How does a small helical protein grip a surface where greasy side chains sit among charges, hydroxyls and backbone groups? It has to cover the nonpolar parts without stranding polar groups that were comfortable in water. The target here is a DUF3303 domain-containing protein from unclassified Chlamydiota, and the binder is a 75-residue minibinder. All structures and verdicts on binding come from computed models of the interface, and none has been tested by experiment.

Target: MKTLLFATFLKPGMLNAYKQFTAEITGPRKAEYKELLKRYGLKTVKVWHENLAGKDYVMIVHDAEDDALERLKNWISSTHPFDLWFGDHLNKCYEKFPEPSHLLFKFDLGN

Starting binder: SREREAEEEIREYAESLLRKAKGLSREELRSLLRNFIWYIMSSPVSKEFQEEILKELGKAVGISSEELEEIVEEV

A model of the two together, with the target as the first chain:
Amino acid sequence: MKTLLFATFLKPGMLNAYKQFTAEITGPRKAEYKELLKRYGLKTVKVWHENLAGKDYVMIVHDAEDDALERLKNWISSTHPFDLWFGDHLNKCYEKFPEPSHLLFKFDLGN
Amino acid sequence: SREREAEEEIREYAESLLRKAKGLSREELRSLLRNFIWYIMSSPVSKEFQEEILKELGKAVGISSEELEEIVEEV
């Protein structure tokens, strides 16, 4: 199990559209979103939003299986209907395709 | 380099896309192309490389240059 962090700016004016998208995948389309997460080895999702220098910035954190990044390579070329719908919302809202962030430091107090 | 690695990844994904595109509806194909174009445009590669890959892909999947330009504008 590992932690993945993705981050990107939203395109200007897309915050409300992005919030609506997140409501869709946690509500009416939740079952399909759970199946997407399973396909790519993603166990949890947390998304933070910040306004940085007047721009909307989002940070996406997953607890993920060790092979999740390898499995995620297949997402760009996925023809699964839900993945296509999901991708359309992301490319509408995100300024750039997010690359995984590089971990600089990890420290666990309880060990 | 990052540019060469990105070019290799894009070619790899393009080959995968071509194999998977055969059974798609028109709308599914457009969605797949939007996602892939978004990935290409976000990559650290030259504009010349982007144009060549998109031209080759459009020919391979049977999409006119005009329709491909429309999809690029959507992203």

At the start, the binder's first helix lays Y13 against target K73 and hydrogen-bonds to target S77 through S16 and K20. On its second helix, L32 rests on target S77 and L84, R34 pairs with target D88, and Y39 meets target I76 and F97. Binder W38 lies against target W75, L90, N91, Y94, K96, F97 and P98. Each round edits the parent, meaning the best design so far.

The first round, S16->Q + K20->Q + S42->Q, is predicted to weaken binding greatly. Binder Q16 keeps the hydrogen bond to target S77, but Q20 loses it, and Q42 no longer bonds to the backbone of target F97. Glutamine is polar, yet its different reach may put its amide in the wrong place. The starting design remains the parent.

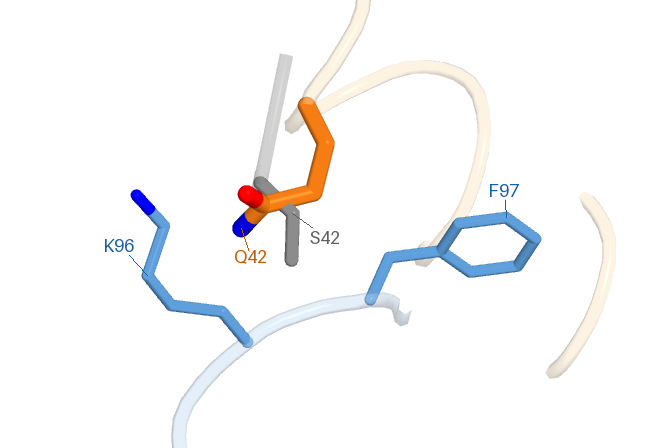
Binder edit S42->Q beside target K96 and F97, with the old side chain gray, the new one orange and target residues blue. These views use one predicted model apiece and draw its polar contacts as dashes; the text goes by what most predictions agree on, which may be fewer bonds.

Y13->E + K20->N + Y39->I comes out far behind in the prediction. The model cannot place this binder reliably, so its contacts are unknown. Glutamate might seem a natural partner for target K73, but it offers less nonpolar surface than tyrosine, and the ring that lay on target I76 and F97 disappears at the same time.

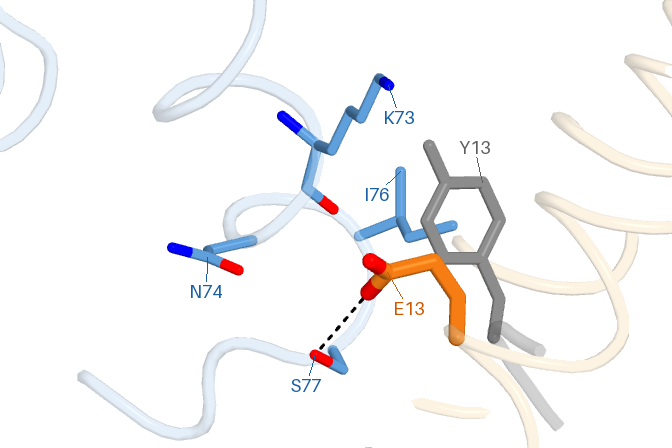
Binder edit Y13->E near target K73, I76 and S77.

With R34->Y + W38->S + Y39->W, the design is expected to be a much weaker binder. No dependable binding mode emerges. Serine cannot cover the broad target patch beneath W38, and tyrosine cannot form R34's salt bridge to target D88. Either loss could mask whatever tryptophan does at binder position 39.

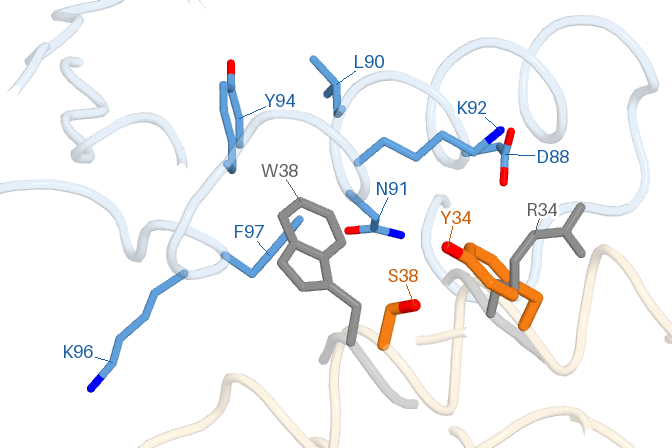
Binder edits W38->S and R34->Y near target D88, L90, Y94 and F97.

Next, K20->H + S31->N + V75->Q falls far behind in the prediction. The parent's K20 and S31 hydrogen-bond to target S77 and D88 respectively, while its V75 only grazes target K11. Disturbing those bonds is a plausible cause, though the variant's placement is too uncertain to check.

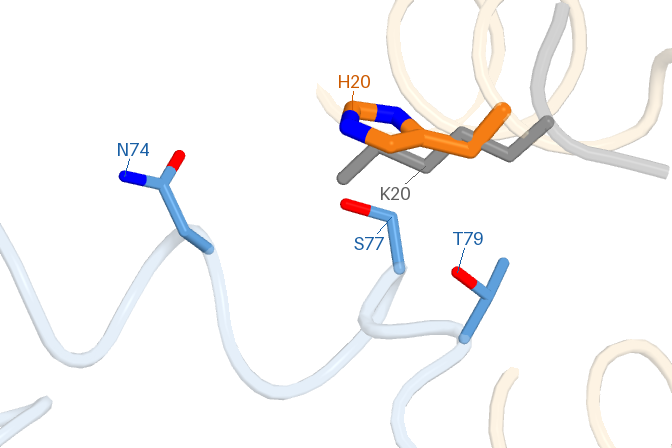
Binder edit K20->H near target N74, S77 and T79.

Y13->F + L32->N is predicted to weaken binding sharply. The first edit removes only a hydroxyl near target K73, while the second brings a polar amide to where leucine covered target L84. Burying an unpartnered amide is costly, which makes it a suspect, but there is no trustworthy complex to confirm this.

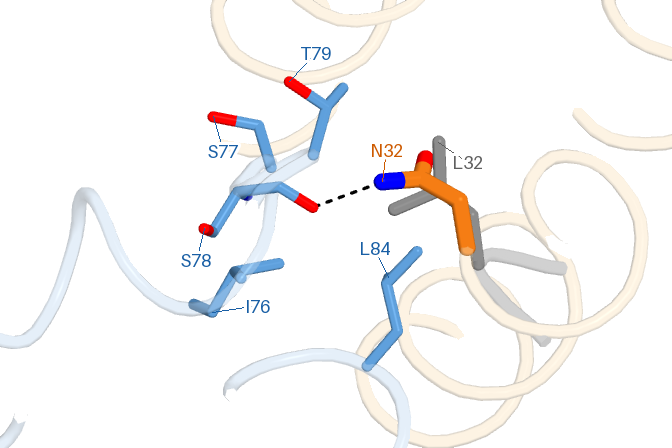
Binder edit L32->N near target S77, T79 and L84.

The variant Y13->D + L32->I + S42->E is expected to be a far weaker binder. Its position on the target is unresolved. Short, charged aspartate probably replaces tyrosine's packing on target K73 poorly, and glutamate's carboxylate cannot donate a hydrogen bond to the target F97 backbone as serine can. Isoleucine preserves nonpolar character but changes shape.

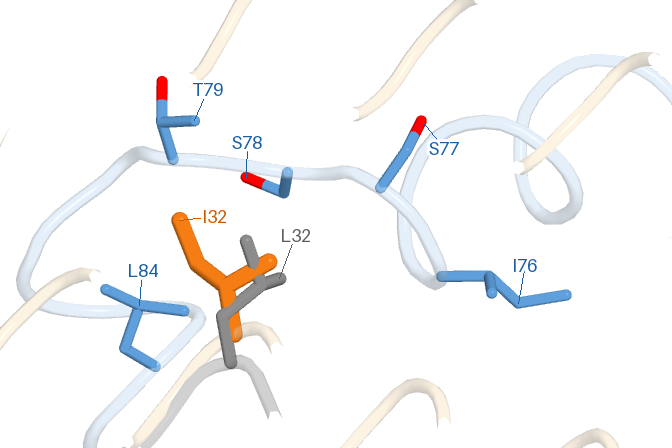
Binder edit L32->I near target S77, T79 and L84.

For L17->H + L32->P + S42->Y, the prediction is much weaker binding. Proline lacks the backbone hydrogen that a helix needs, so it may distort the binder's second helix beside target L84. Tyrosine adds bulk near target K96 and F97, whereas binder L17 only brushed target S77. The model again settles on no clear arrangement.

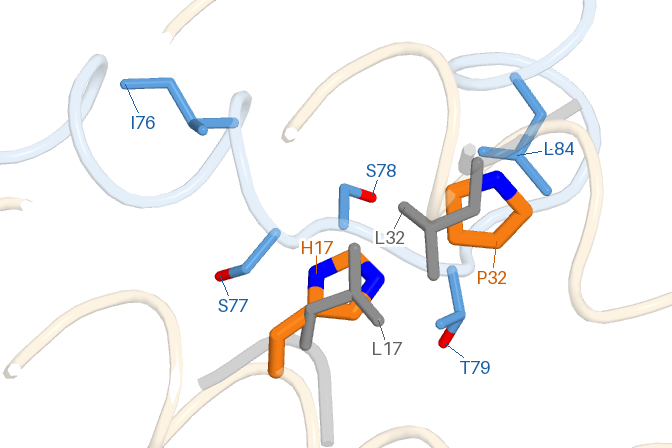
Binder edits L32->P and L17->H near target S77, T79 and L84.

L32->I + R34->L + V75->M also ends far behind in the prediction. Leucine at binder position 34 cannot pair with target D88, and isoleucine branches closer to the backbone than leucine, possibly spoiling the fit on target L84. Without a reliable complex these effects cannot be separated, and the starting design is still the parent.

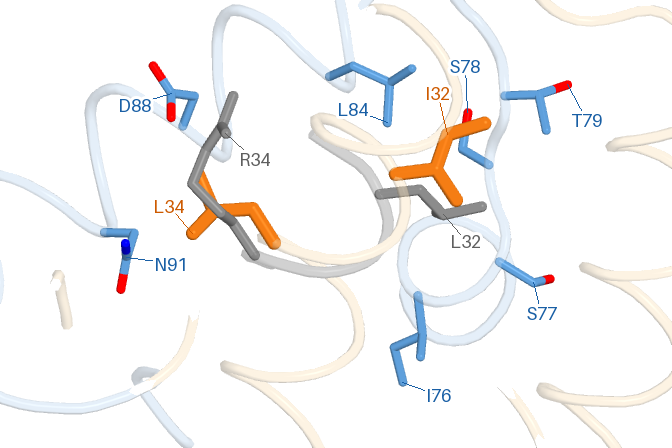
Binder edits L32->I and R34->L near target L84, D88 and N91.

N35->R + Y39->F + A60->G is predicted to strengthen binding, and becomes the parent. Binder N35 hardly reached the target, but R35 packs against target W75, I76 and L84 and hydrogen-bonds to the backbone of target W75, S78 and D83. Backbone carbonyls welcome a positively charged donor, so this is the likeliest source of the gain. Binder F39 keeps tyrosine's partners, G60 makes no lasting contact, and S42 loses its hold on target F97.

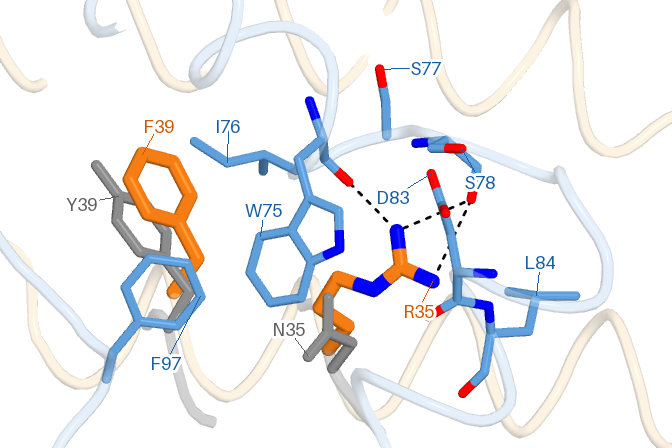
Binder edits N35->R and Y39->F near target W75, I76, S78, D83 and F97.

R35->E + S42->P is expected to give a much weaker binder. Glutamate brings negative charge to the target backbone groups that accepted arginine's hydrogen bonds, and proline may disrupt the binder's second helix. Both explanations are inferences, since the variant has no convincing placement of its own.

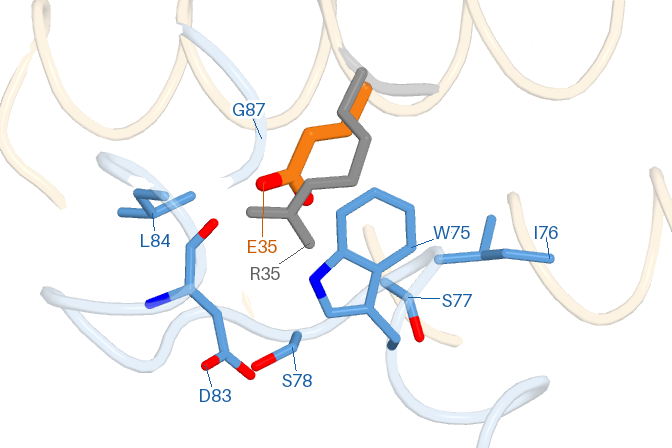
Binder edit R35->E, laid onto the parent's pose, near target W75, S78 and D83.

The combination L32->S + R34->K + W38->Y comes out far behind in the prediction and is dropped. Lysine keeps the charge facing target D88, and tyrosine keeps a ring for the target patch around Y94 and F97, but both are smaller than the residues they replace. Serine also puts a hydroxyl near target L84. With the complex uncertain, no single edit can be blamed.

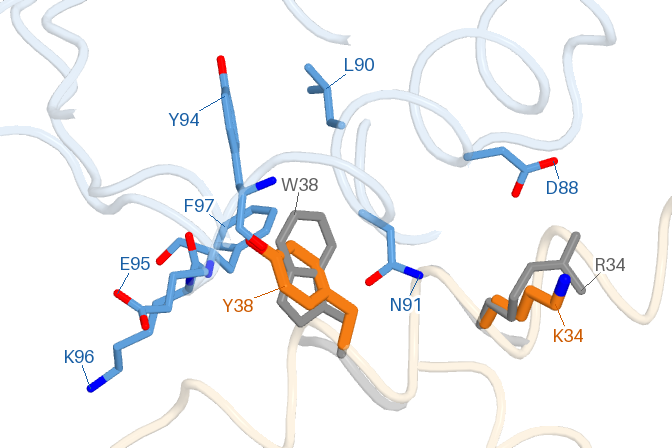
Binder edits W38->Y and R34->K near target D88, L90, Y94 and F97.

Y13->I + F39->W comes out ahead in the prediction and is carried forward. Binder I13 packs on target K73 and I76, and W39 on target I76 and F97, just as their predecessors did. Nearby, binder E9 gains contact with target K73 and R35 bonds to the target I76 backbone, while leaving target L84. A better fit around target I76 may be responsible. Tryptophan at 39 appeared earlier alongside R34->Y and W38->S, a reminder that a setback need not condemn every edit in it.

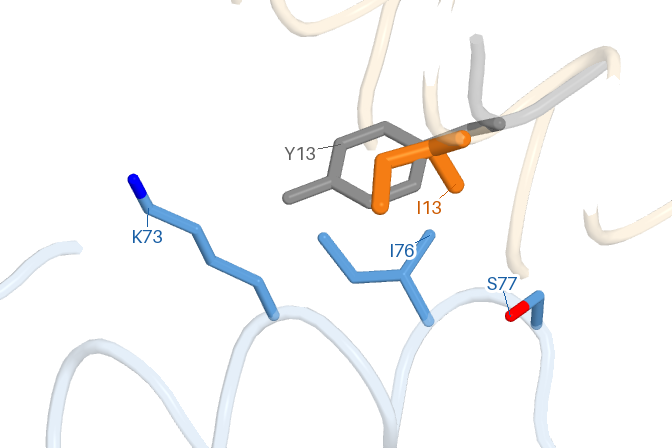
Binder edit Y13->I near target K73, I76 and S77.

R2->E + S16->N + F36->S leaves predicted binding about level, so the parent stays. Binder position 2 has no persistent target contact by now, and position 36 only skims target I76 either way. Binder positions 16 and 20 both lose their hydrogen bonds to target S77, suggesting that these bonds are dispensable in this parent.

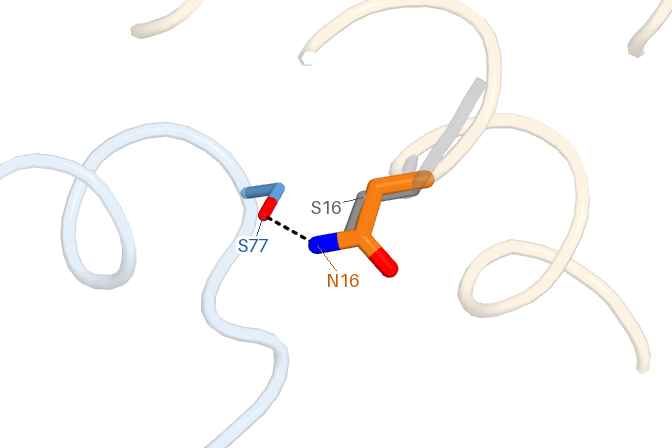
Binder edit S16->N beside target S77.

With E28->S + R35->K + S43->Q, the design is expected to be a stronger binder and becomes the parent. Binder K35 bonds to the backbone of target W75 and S78 and still packs on target W75 and I76, so arginine is not the only cation that fits. Binder Q43 adds a hydrogen bond to target E99. Binder S28 largely gives up contact with target L84, but removes an acid from the neighbourhood of target D83 and D88, which may also help.

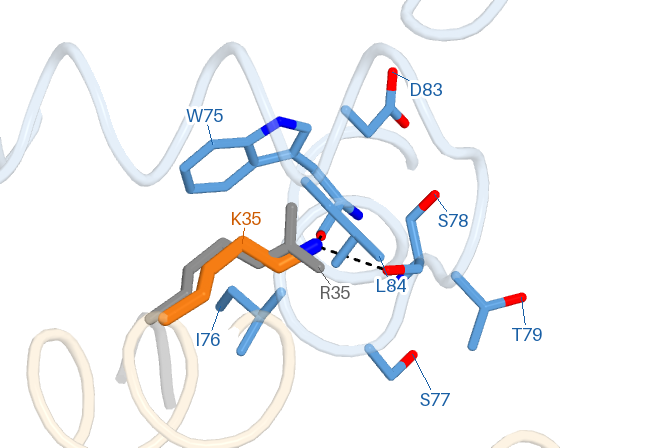
Binder edit R35->K near target W75, I76, S78 and D83.

K20->M + L32->A + E74->R makes little difference in the prediction and is not kept. Binder M20 trades contact with target S77 for packing and a backbone hydrogen bond at target T79. Binder A32 only lightly touches target T79 and L84, and R74 stays at the fringe by target N91. Leucine at 32 is therefore not essential here. Perhaps the earlier replacements brought unsuitable shape or polarity, or their companion edits did the damage.

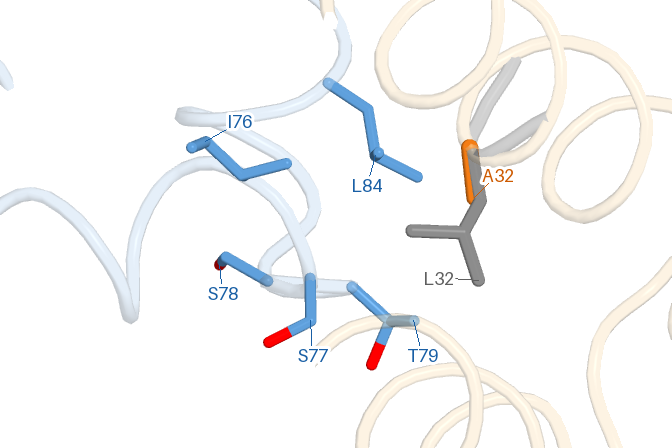
Binder edit L32->A near target S77, T79 and L84.

K35->M + W39->V is predicted to weaken binding substantially. Binder M35 packs on target W75, I76, G87 and F97, but cannot supply lysine's hydrogen bonds to the backbone. Binder V39 still touches target I76 and F97, with much less surface to offer. Either change could explain the drop, so a longer list of neighbours need not mean a better interface.

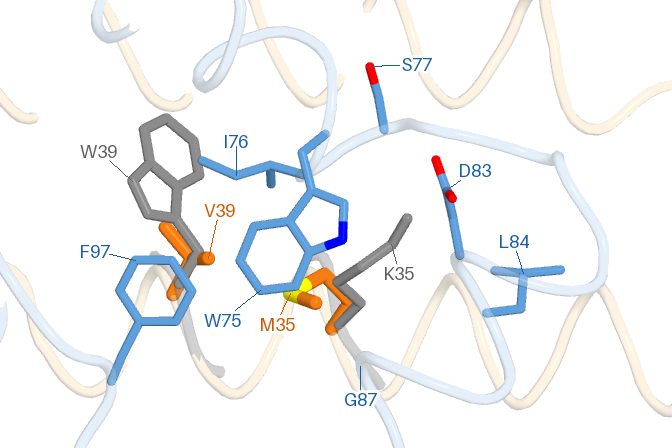
Binder edits K35->M and W39->V near target W75, I76, G87 and F97.

The best design is thus the parent produced by E28->S + R35->K + S43->Q. Relative to the start it carries Y13->I + E28->S + N35->K + Y39->W + S43->Q + A60->G, and it is expected to be a far stronger binder, with a confidently modelled interface.

Final binder: SREREAEEEIREIAESLLRKAKGLSRESLRSLLRKFIWWIMSQPVSKEFQEEILKELGKGVGISSEELEEIVEEV

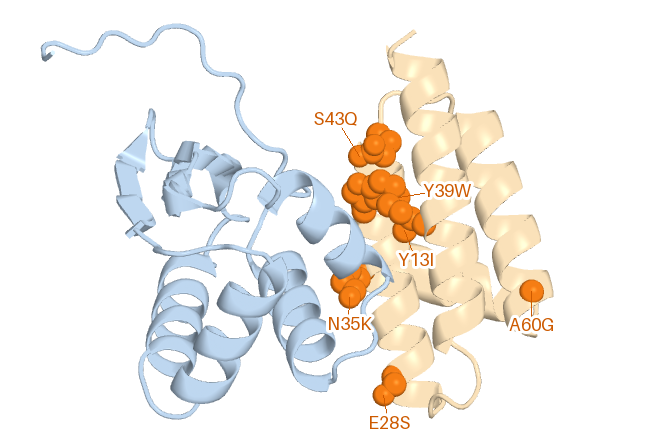
The final complex, with the target pale blue, the binder pale orange and side chains that differ from the start as orange spheres.

The predictions favor an interface centred on the binder's second helix, though every edit was tested in company. Position 35 suits a long, positively charged donor, lysine or arginine, that reaches the target backbone at W75 and S78. Position 38 suits tryptophan across the target patch from L90 to P98, and position 39 an aromatic ring on target I76 and F97. Around this core, the favored design places isoleucine at 13 against target I76, leucine at 32 on target L84, S31 and R34 facing target D88, and S42 and Q43 bonding to target E99. The bonds to target S77 look more negotiable, and alanine can serve at 32.

The predictions argue against acids at binder positions 13 and 35, methionine at 35, smaller side chains at 38, aliphatic ones at 39, replacing R34 or S42, and polar or beta-branched residues at 32. Proline in the second helix is also best avoided.